The target was the EngA-type G domain of the GTPase Der from Gloeothece citriformis.

Target sequence: IKVAIVGRPNVGKSSLLNALTGENRAIVSPISGTTRDAIDMVVQRNEQQYRLIDTAGIRRKKNVEYGAEFFSINRAFKAIRRADVVLFVIDALDGITDQDLKLAGRISDEGRATVLVINKWDAVDKDSYTIYEYQKMLESRLYFMDWAEMIFVSALTGKRVEKILDLVDNATASHR

Starting binder: DDAARVRRNLRRALAELQAIARSGRYRRTDPPYKGAYFMALYLLRVLRRLDPEREREHDRLGRAIERAAARVR

This is the structural model for those sequences.
Amino acid sequence: IKVAIVGRPNVGKSSLLNALTGENRAIVSPISGTTRDAIDMVVQRNEQQYRLIDTAGIRRKKNVEYGAEFFSINRAFKAIRRADVVLFVIDALDGITDQDLKLAGRISDEGRATVLVINKWDAVDKDSYTIYEYQKMLESRLYFMDWAEMIFVSALTGKRVEKILDLVDNATASHR
Amino acid sequence: DDAARVRRNLRRALAELQAIARSGRYRRTDPPYKGAYFMALYLLRVLRRLDPEREREHDRLGRAIERAAARVR
Repeated sequence: IKVAIVGRPNVGKSSLLNALTGENRAIVSPISGTTRDAIDMVVQRNEQQYRLIDTAGIRRKKNVEYGAEFFSINRAFKAIRRADVVLFVIDALDGITDQDLKLAGRISDEGRATVLVINKWDAVDKDSYTIYEYQKMLESRLYFMDWAEMIFVSALTGKRVEKILDLVDNATASHR
Repeated sequence: DDAARVRRNLRRALAELQAIARSGRYRRTDPPYKGAYFMALYLLRVLRRLDPEREREHDRLGRAIERAAARVR
């Protein structure tokens, strides 16, 4: 399963990548991508391989500015076109921004299976009122993605990150 | 600072809601209104958790949200 991690700068794409690739139960192997500086990584879980597309683009500027994420709109679009499933990462503290809507529109136009990953949820209670208000906001702003599964995670702490791969499996099955 | 960022985002969502209310172009069932309204409510709930000692400010923001919403048909 080819998986692209997509989102605005500083939503936590690199932290999510680290959490997905840094766990002892996963086998991580860099594989050259389709471009000069694109590197894919393979994670294996329960006899399923997940190919994380263009991980070098996510990490390129990390050592220059700690915590900084590299972003190029063209690089994001190329990753979306290669993917079977898009992990669309949204910062819980920002709600849904105009740039999020632009990326979401492109994902939808490419017809890719999508999992909405709401990151930095450790700063937000998962009570029924908070989740309800967020979902109502999503229904209004991302109406064209009402079919997408959603998960609330903390990539920094690793909380619920393991469950993302369960949703990737479900998304690919539904898109068949 | 997370609380400062959420506060800025909330004030932006509230300003959007207020503009929607002043325009007279939207009803409560329209996506632009629903999006701004629920964004503001959500961010206020987040702000109350992140910065719990500023109750008076949060109450003022909550009332501003509801006043703007009350102007939309």

All structures and effects on binding below were computed, and none has been tested experimentally.

## Step 1: M39S/L41R

In binder helix 2, M39 lay against target I96, M137 and R141, and L41 against target E133. With M39S/L41R, the binder was predicted to slightly outperform the start, and it became the working design. S39 kept the target M137 contact, while R41 formed a salt bridge with target E133. Arginine plausibly suited that acidic neighbor better than leucine, though neither mutation was tested alone.

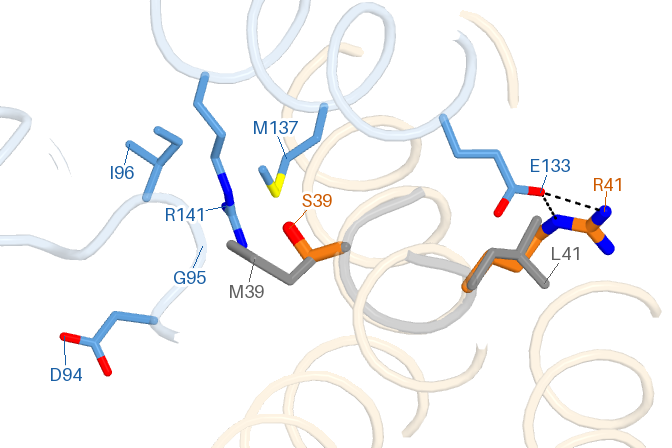
M39S/L41R near target E133, M137 and R141, with old side chains gray, new ones orange and target residues blue. Dashes in these pictures mark polar contacts in a single prediction; a bond that most other predictions lack is treated as absent in the text.

## Step 2: N9Y/F38Y

N9 in helix 1 hydrogen-bonded to target D94 and the L93 backbone; F38 in helix 2 touched target K136 and M137. The N9Y/F38Y variant's predicted engagement intensified slightly, and both mutations were kept. Y9 rested against target D94 and T97, Y38 kept the same partners, and the binder's G35 backbone gained a hydrogen bond to target S140. Either mutation could have been responsible.

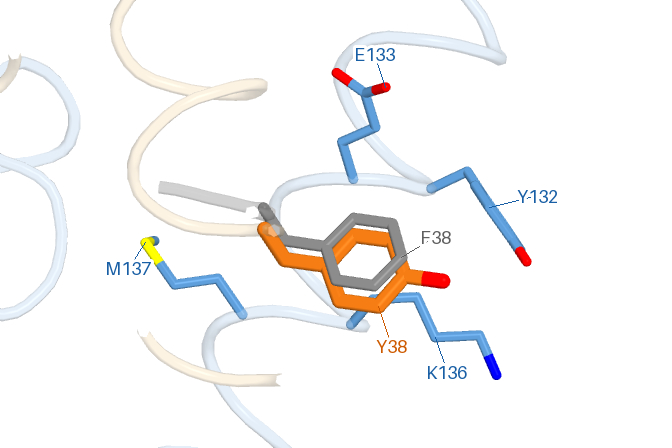
F38Y beside target Y132, E133, K136 and M137.

## Step 3: R5H/Y38W

R5 in helix 1 formed a salt bridge with target D94, while Y38 covered target K136 and M137. Introducing R5H/Y38W severely impaired predicted binding, so the pair was dropped. The binder could not be placed reliably, leaving lost charge and added bulk as guesses at the cause.

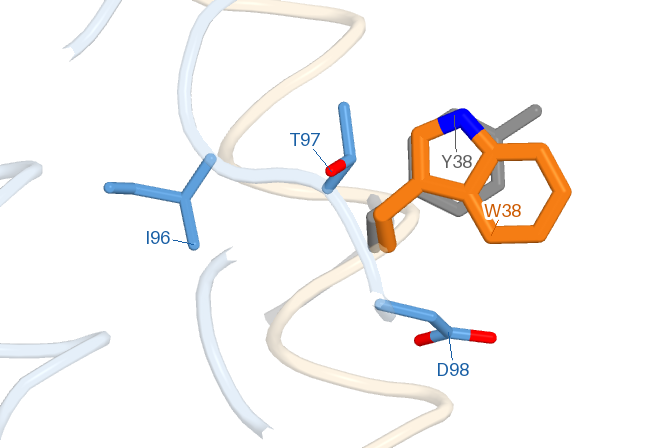
Y38W near target I96, T97 and D98, with the old binder overlaid on the new pose.

## Step 4: G35A/Y42F

In helix 2, the G35 backbone bonded to target S140. Y42 hydrogen-bonded to the target's A92 backbone and nestled among its G95, T130, Y134 and M137. The G35A/Y42F binder was predicted to fall far short of the working design and was discarded. F42 kept most neighbors but lost the hydrogen bond. A35 touched target R141, which lost a hydrogen bond to binder S39. The missing hydroxyl was a likely cost, possibly compounded by the added methyl.

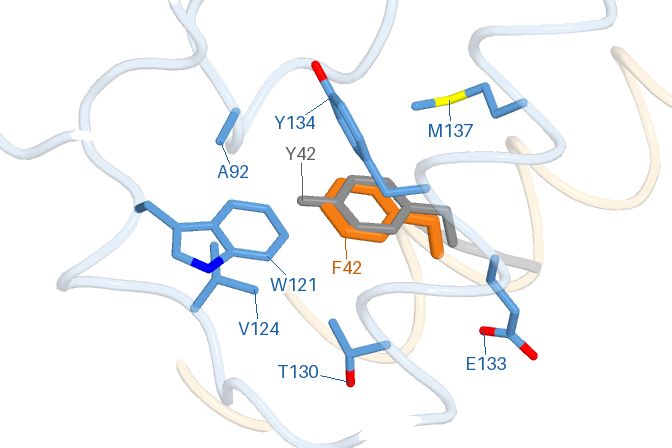
Y42F among target A92, W121, T130, Y134 and M137.

## Step 5: D2R/P31N

D2 in helix 1 touched target L93, and P31 in helix 2 grazed target S140 and Y143. Modeled engagement remained about steady with D2R/P31N, so the working design stood. N31 sat more closely against the same residues, but R2 still met only target L93, with no partner for its charge.

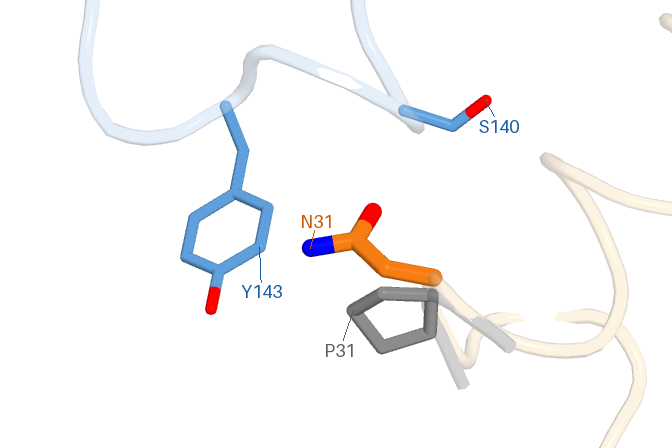
P31N beside target S140 and Y143.

## Step 6: D2R/P31N/K34Q/L61Q

The same pair returned with mutations at K34, which skimmed target S140 from helix 2, and L61, a helix 3 residue without lasting target contact. Together, D2R/P31N/K34Q/L61Q improved predicted binding and gave the new working design.

R2 now formed salt bridges with target D91 and D94, despite the target's positive K120 nearby. N31 touched target Y143, Q34 hydrogen-bonded to target K136, and Q61 stayed off the interface. Comparison with step 5 suggested that K34Q, L61Q or both mattered; replacing a lysine near a target lysine may have eased repulsion.

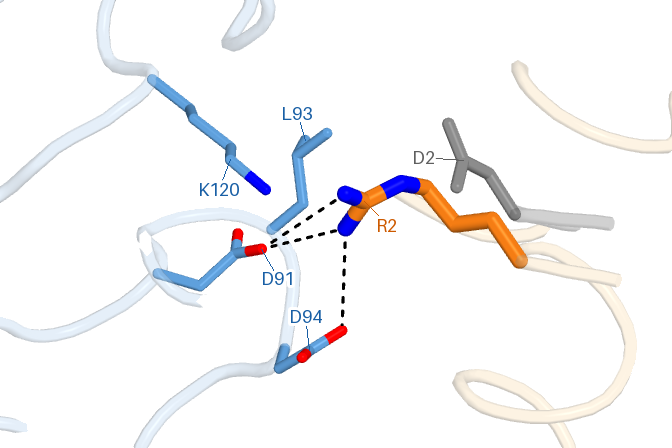
D2R beside target D91, L93, D94 and K120.

## Step 7: Y9R/N31P/S39E/Y42I

Y9 touched target D94 and T97, N31 met target Y143, S39 bonded to target R141, and Y42 to the target's A92 backbone. When modeled, Y9R/N31P/S39E/Y42I greatly underperformed the working design and was rejected. E39 gained a salt bridge with target R141, but I42 reached only target Y134 and M137, and R9 approached the target's positive R8. Losing the tyrosine's reach at position 42 probably hurt, perhaps along with that repulsion.

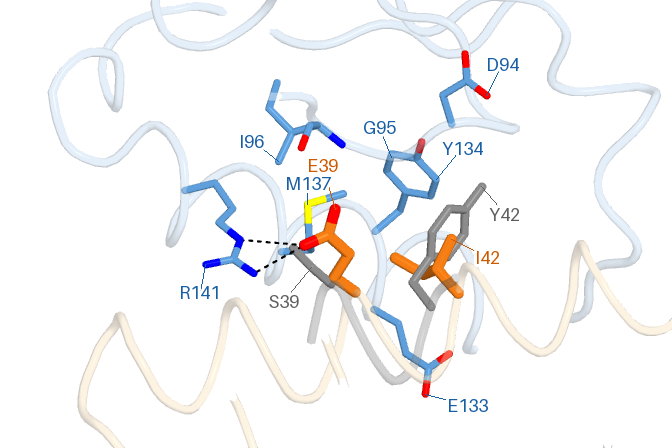
Y42I and S39E near target Y134, M137 and R141.

## Step 8: R2N/Q34W/L43G/R49H

R2 paired with target D91 and D94. Along helix 2, Q34 bonded to target K136, L43 touched target D94, and R49 paired with target D125. Predicted engagement faded sharply with R2N/Q34W/L43G/R49H, which was not kept. No trustworthy pose emerged, though removing arginines and putting glycine in a helix were both plausible liabilities.

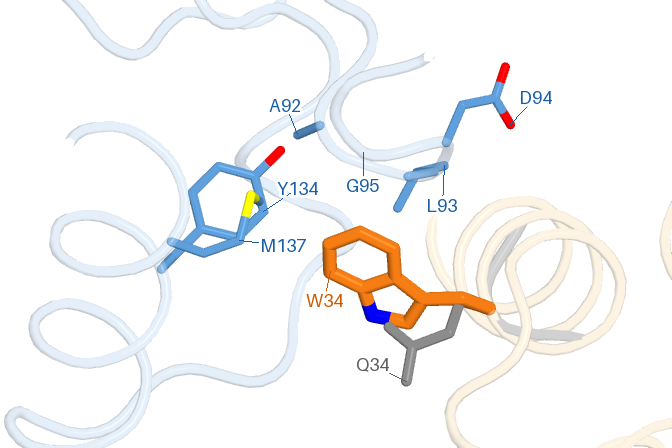
Q34W near target L93, D94 and Y134, with the old binder overlaid on the new pose.

## Step 9: Y9H/V46F

Y9 rested on target D94 and T97, and V46 in helix 2 on target L93. In this binder, Y9H/V46F greatly impaired computed binding and was dropped. Phenylalanine may have been too large at position 46, but the placement was too uncertain to tell.

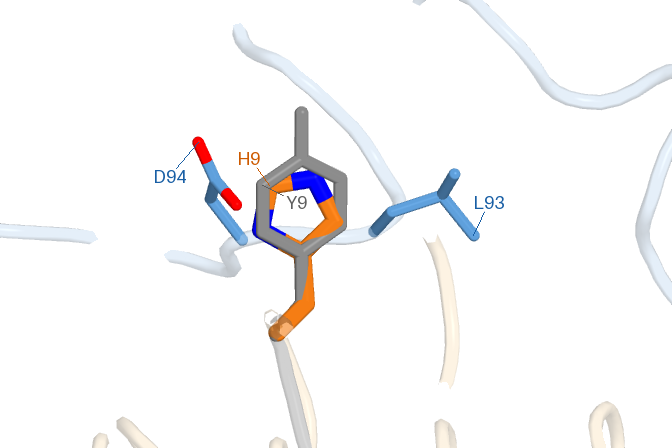
Y9H near target L93 and D94, with the old binder overlaid on the new pose.

## Step 10: Y9R/S39W/R41K/R49H

Y9 lay on target D94 and T97, and S39 on target M137 and R141; R41 and R49 formed salt bridges with target E133 and D125, respectively. The Y9R/S39W/R41K/R49H binder was predicted to trail far behind the working design and was set aside. R9 paired with target D94, but K41 and H49 made no salt bridges, and R2 left target D91 and D94 for D122. W39 spread across target L93, D94, G95, Y134 and M137. That extra packing apparently could not offset the disrupted charge pairing.

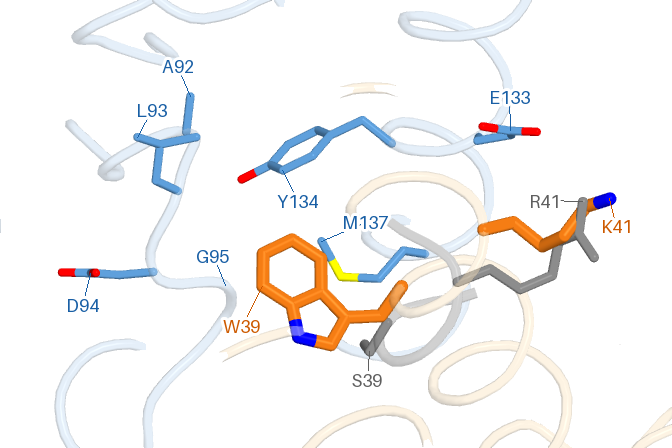
S39W and R41K near target G95, E133, Y134 and M137.

## Step 11: Y9R/N31R/G35A/A36V

Y9 contacted target D94 and T97, N31 touched target Y143, G35 bonded to target S140, and A36 brushed target R141. The Y9R/N31R/G35A/A36V variant's predicted engagement faded, so it was not adopted. R9 paired with target D94 but sat near target R8. A35 kept its backbone bond, and V36 had no lasting contact. Binder E16 and S39 both lost their links to target R141, possibly through crowding.

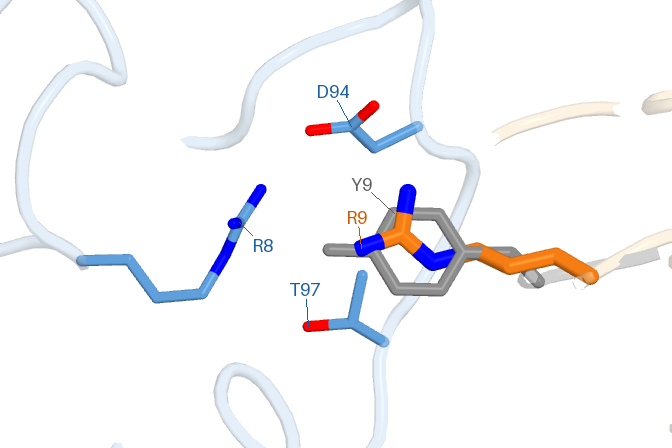
Y9R beside target R8, D94 and T97.

## Step 12: E16R/N31R/R41K/V46N

E16 in helix 1 paired with target R141, and R41 with target E133; N31 and V46 touched target Y143 and L93, respectively. Introducing E16R/N31R/R41K/V46N impaired predicted binding, and the set was dropped. R16 found target D98 but faced the like-charged target R141, while K41 again made no salt bridge. R31 kept its neighbor, and N46 bonded to the target's L93 backbone. Poorer charge matching was a likely cause.

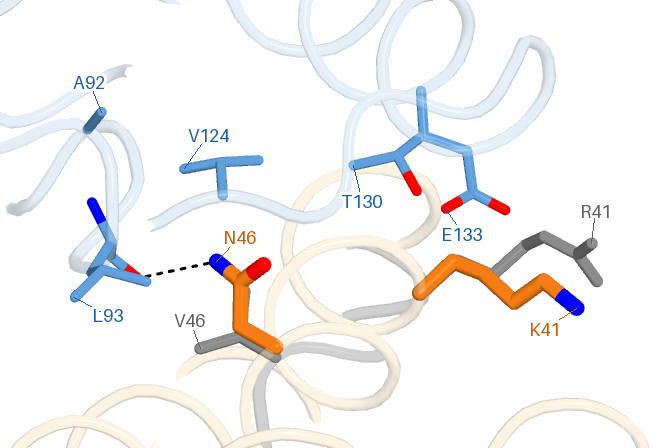
V46N and R41K near target L93, T130 and E133.

## Step 13: A36W/Y38L

A36 only just reached target R141, whereas Y38 now spanned target Y132, E133, K136 and M137. In the prediction, A36W/Y38L underperformed the working design by a wide margin and was rejected. Without a dependable pose, added bulk at 36 and the lost ring at 38 remained only suspects.

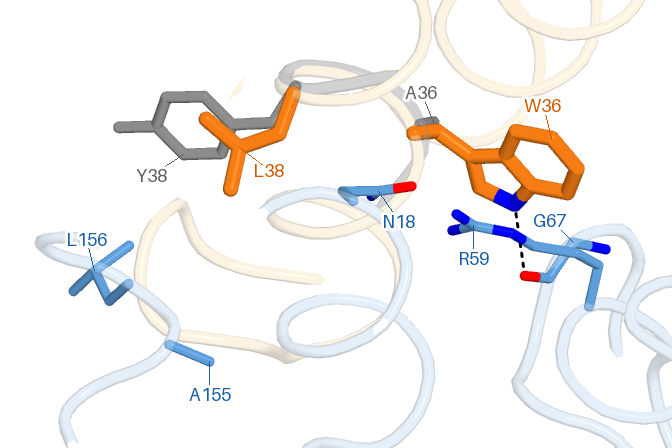
Y38L and A36W near target N18, R59 and L156, with the old binder overlaid on the new pose.

## Step 14: R2Q/A36W/Y38Q/R41D

R2 paired with target D91 and D94, A36 grazed target R141, Y38 covered the target helix around K136, and R41 paired with target E133. Computed engagement fell steeply with R2Q/A36W/Y38Q/R41D, which was discarded. No reliable complex was available to explain it, although aspartate at 41 would be expected to repel target E133.

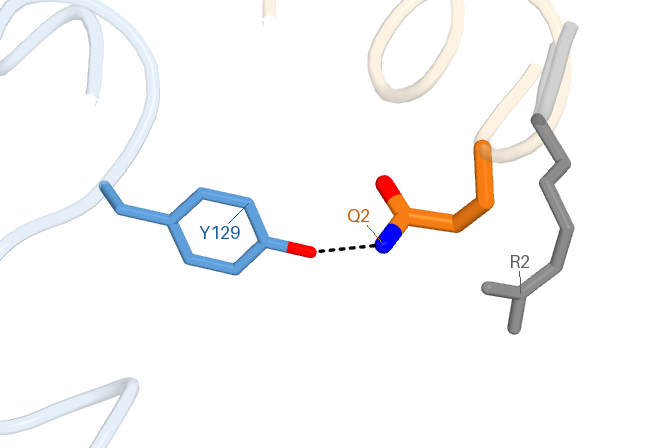
R2Q near target Y129, with the old binder overlaid on the new pose.

## Step 15: A3R/N31R

A3 in helix 1 had no persistent target contact, and N31 leaned on target Y143. Adding A3R/N31R had essentially no effect on predicted binding, so the working design stayed. R3 found no partner and R31 still touched target Y143, suggesting two tolerant positions.

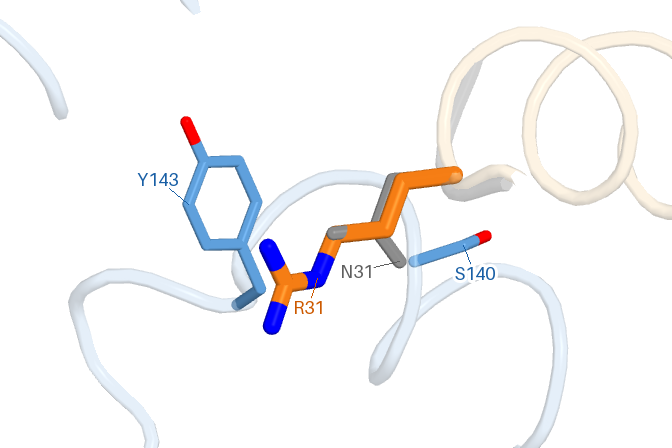
N31R beside target S140 and Y143.

## Step 16: R2D/N31P

R2D/N31P restored two starting residues, replacing R2 beside target D91, L93 and D94, and N31 beside target Y143. This binder was predicted to underperform the working design and was not kept. P31 still touched target Y143, but D2 merely skimmed target L93. Swapping a positive charge for a negative one at an acidic patch seemed the likelier cause, even though binder R5 picked up target D91.

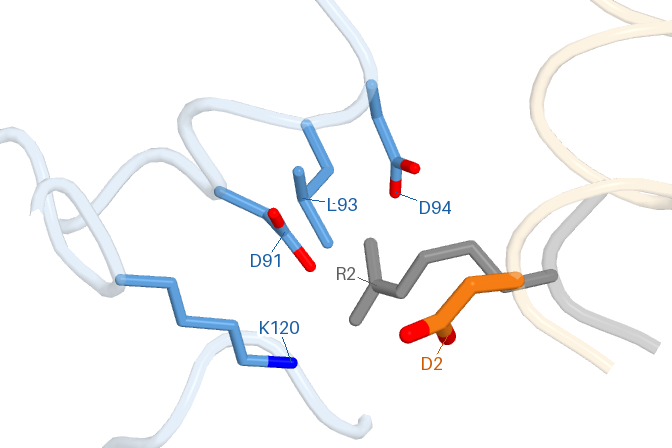
R2D beside target D91, L93, D94 and K120.

## Step 17: Y9N/S39E

Y9 lay against target D94 and T97, while S39 touched target M137 and bonded to target R141. The Y9N/S39E variant's expected engagement held about steady, and it was not adopted. N9 regained its original hydrogen bonds, and E39 formed a salt bridge with target R141. Binder R2 shifted to target D122 as R5 took over target D91, so gains and losses may have balanced.

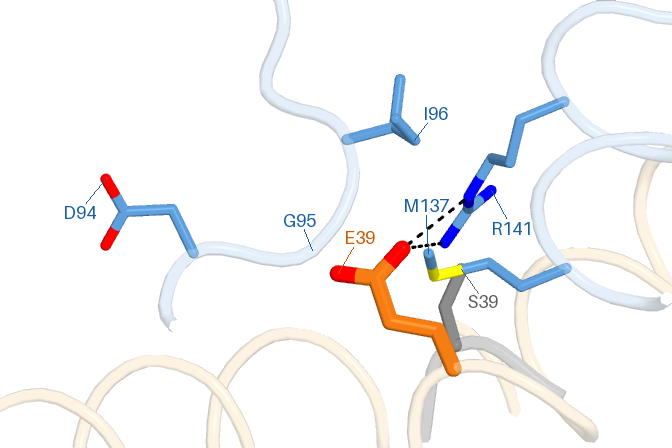
S39E near target G95, M137 and R141.

## Step 18: G35A/D51S

The G35 backbone bonded to target S140, and D51 sat in a binder loop without regular target contact. Once introduced, G35A/D51S slightly impaired modeled binding and was left out. A35 kept the bond and S51 stayed off the interface, but binder E16 and S39 lost hold of target R141. The S39 bond vanished in every G35A variant, suggesting that the methyl disturbed this spot. The small cost here also pointed to Y42F as the larger problem in step 4.

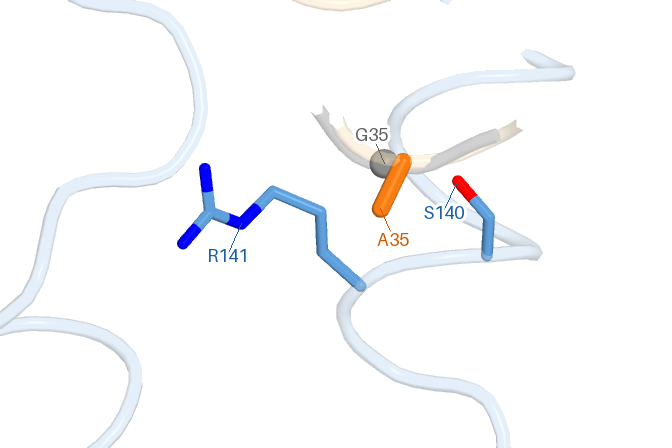
G35A beside target S140 and R141.

## Step 19: R2N/A36Y/Y42W/L43K

R2 paired with target D91 and D94, A36 brushed target R141, Y42 bonded to the target's A92 backbone, and L43 touched target D94. The R2N/A36Y/Y42W/L43K binder was predicted to perform far below the working design and was dropped. Larger rings at 36 and 42 may not have fitted, but no credible pose was available to check.

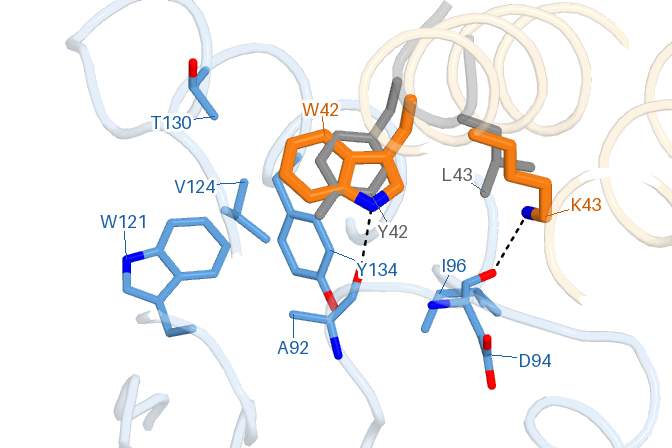
Y42W and L43K near target A92, D94, W121 and Y134.

## The final design and what the predictions favored

The best design came from step 6. It carried D2R/N9Y/P31N/K34Q/F38Y/M39S/L41R/L61Q and was predicted to bind far better than the start, with a confidently modeled interface.

Final binder: DRAARVRRYLRRALAELQAIARSGRYRRTDNPYQGAYYSARYLLRVLRRLDPEREREHDRQGRAIERAAARVR

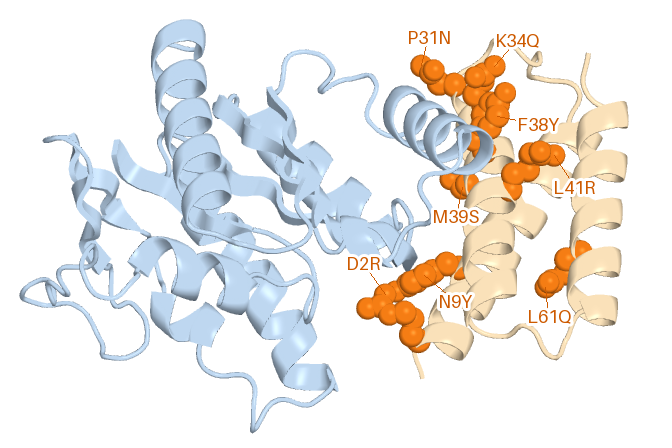
The final complex, with the target pale blue, the binder pale orange and side chains that differ from the start as orange spheres.

The predictions favored an aromatic center on binder helix 2: Y38 across target Y132, E133, K136 and M137, and Y42 against target T130, Y134 and M137 with a hydrogen bond to the A92 backbone. Around it, they favored matched charges. Binder R2 and R5 met the target's D91/D94 patch, R41 and R45 met target E133, R49 met target D125, and E16 met target R141.

Small residues at binder positions 35 and 36 and a neutral, polar Q34 appeared to suit the target surface from K136 to R141. Binder positions 3 and 31 tolerated arginine, and N9 with E39 served about as well as Y9 with S39.

The predictions argued against replacing binder Y42, putting tryptophan, leucine or glutamine at 38, removing or reversing the paired charges, and adding large rings at 34, 36, 39 or 46. Even lysine at 41 failed to keep the salt bridge. Because every step combined mutations, these preferences for individual positions remained inferences.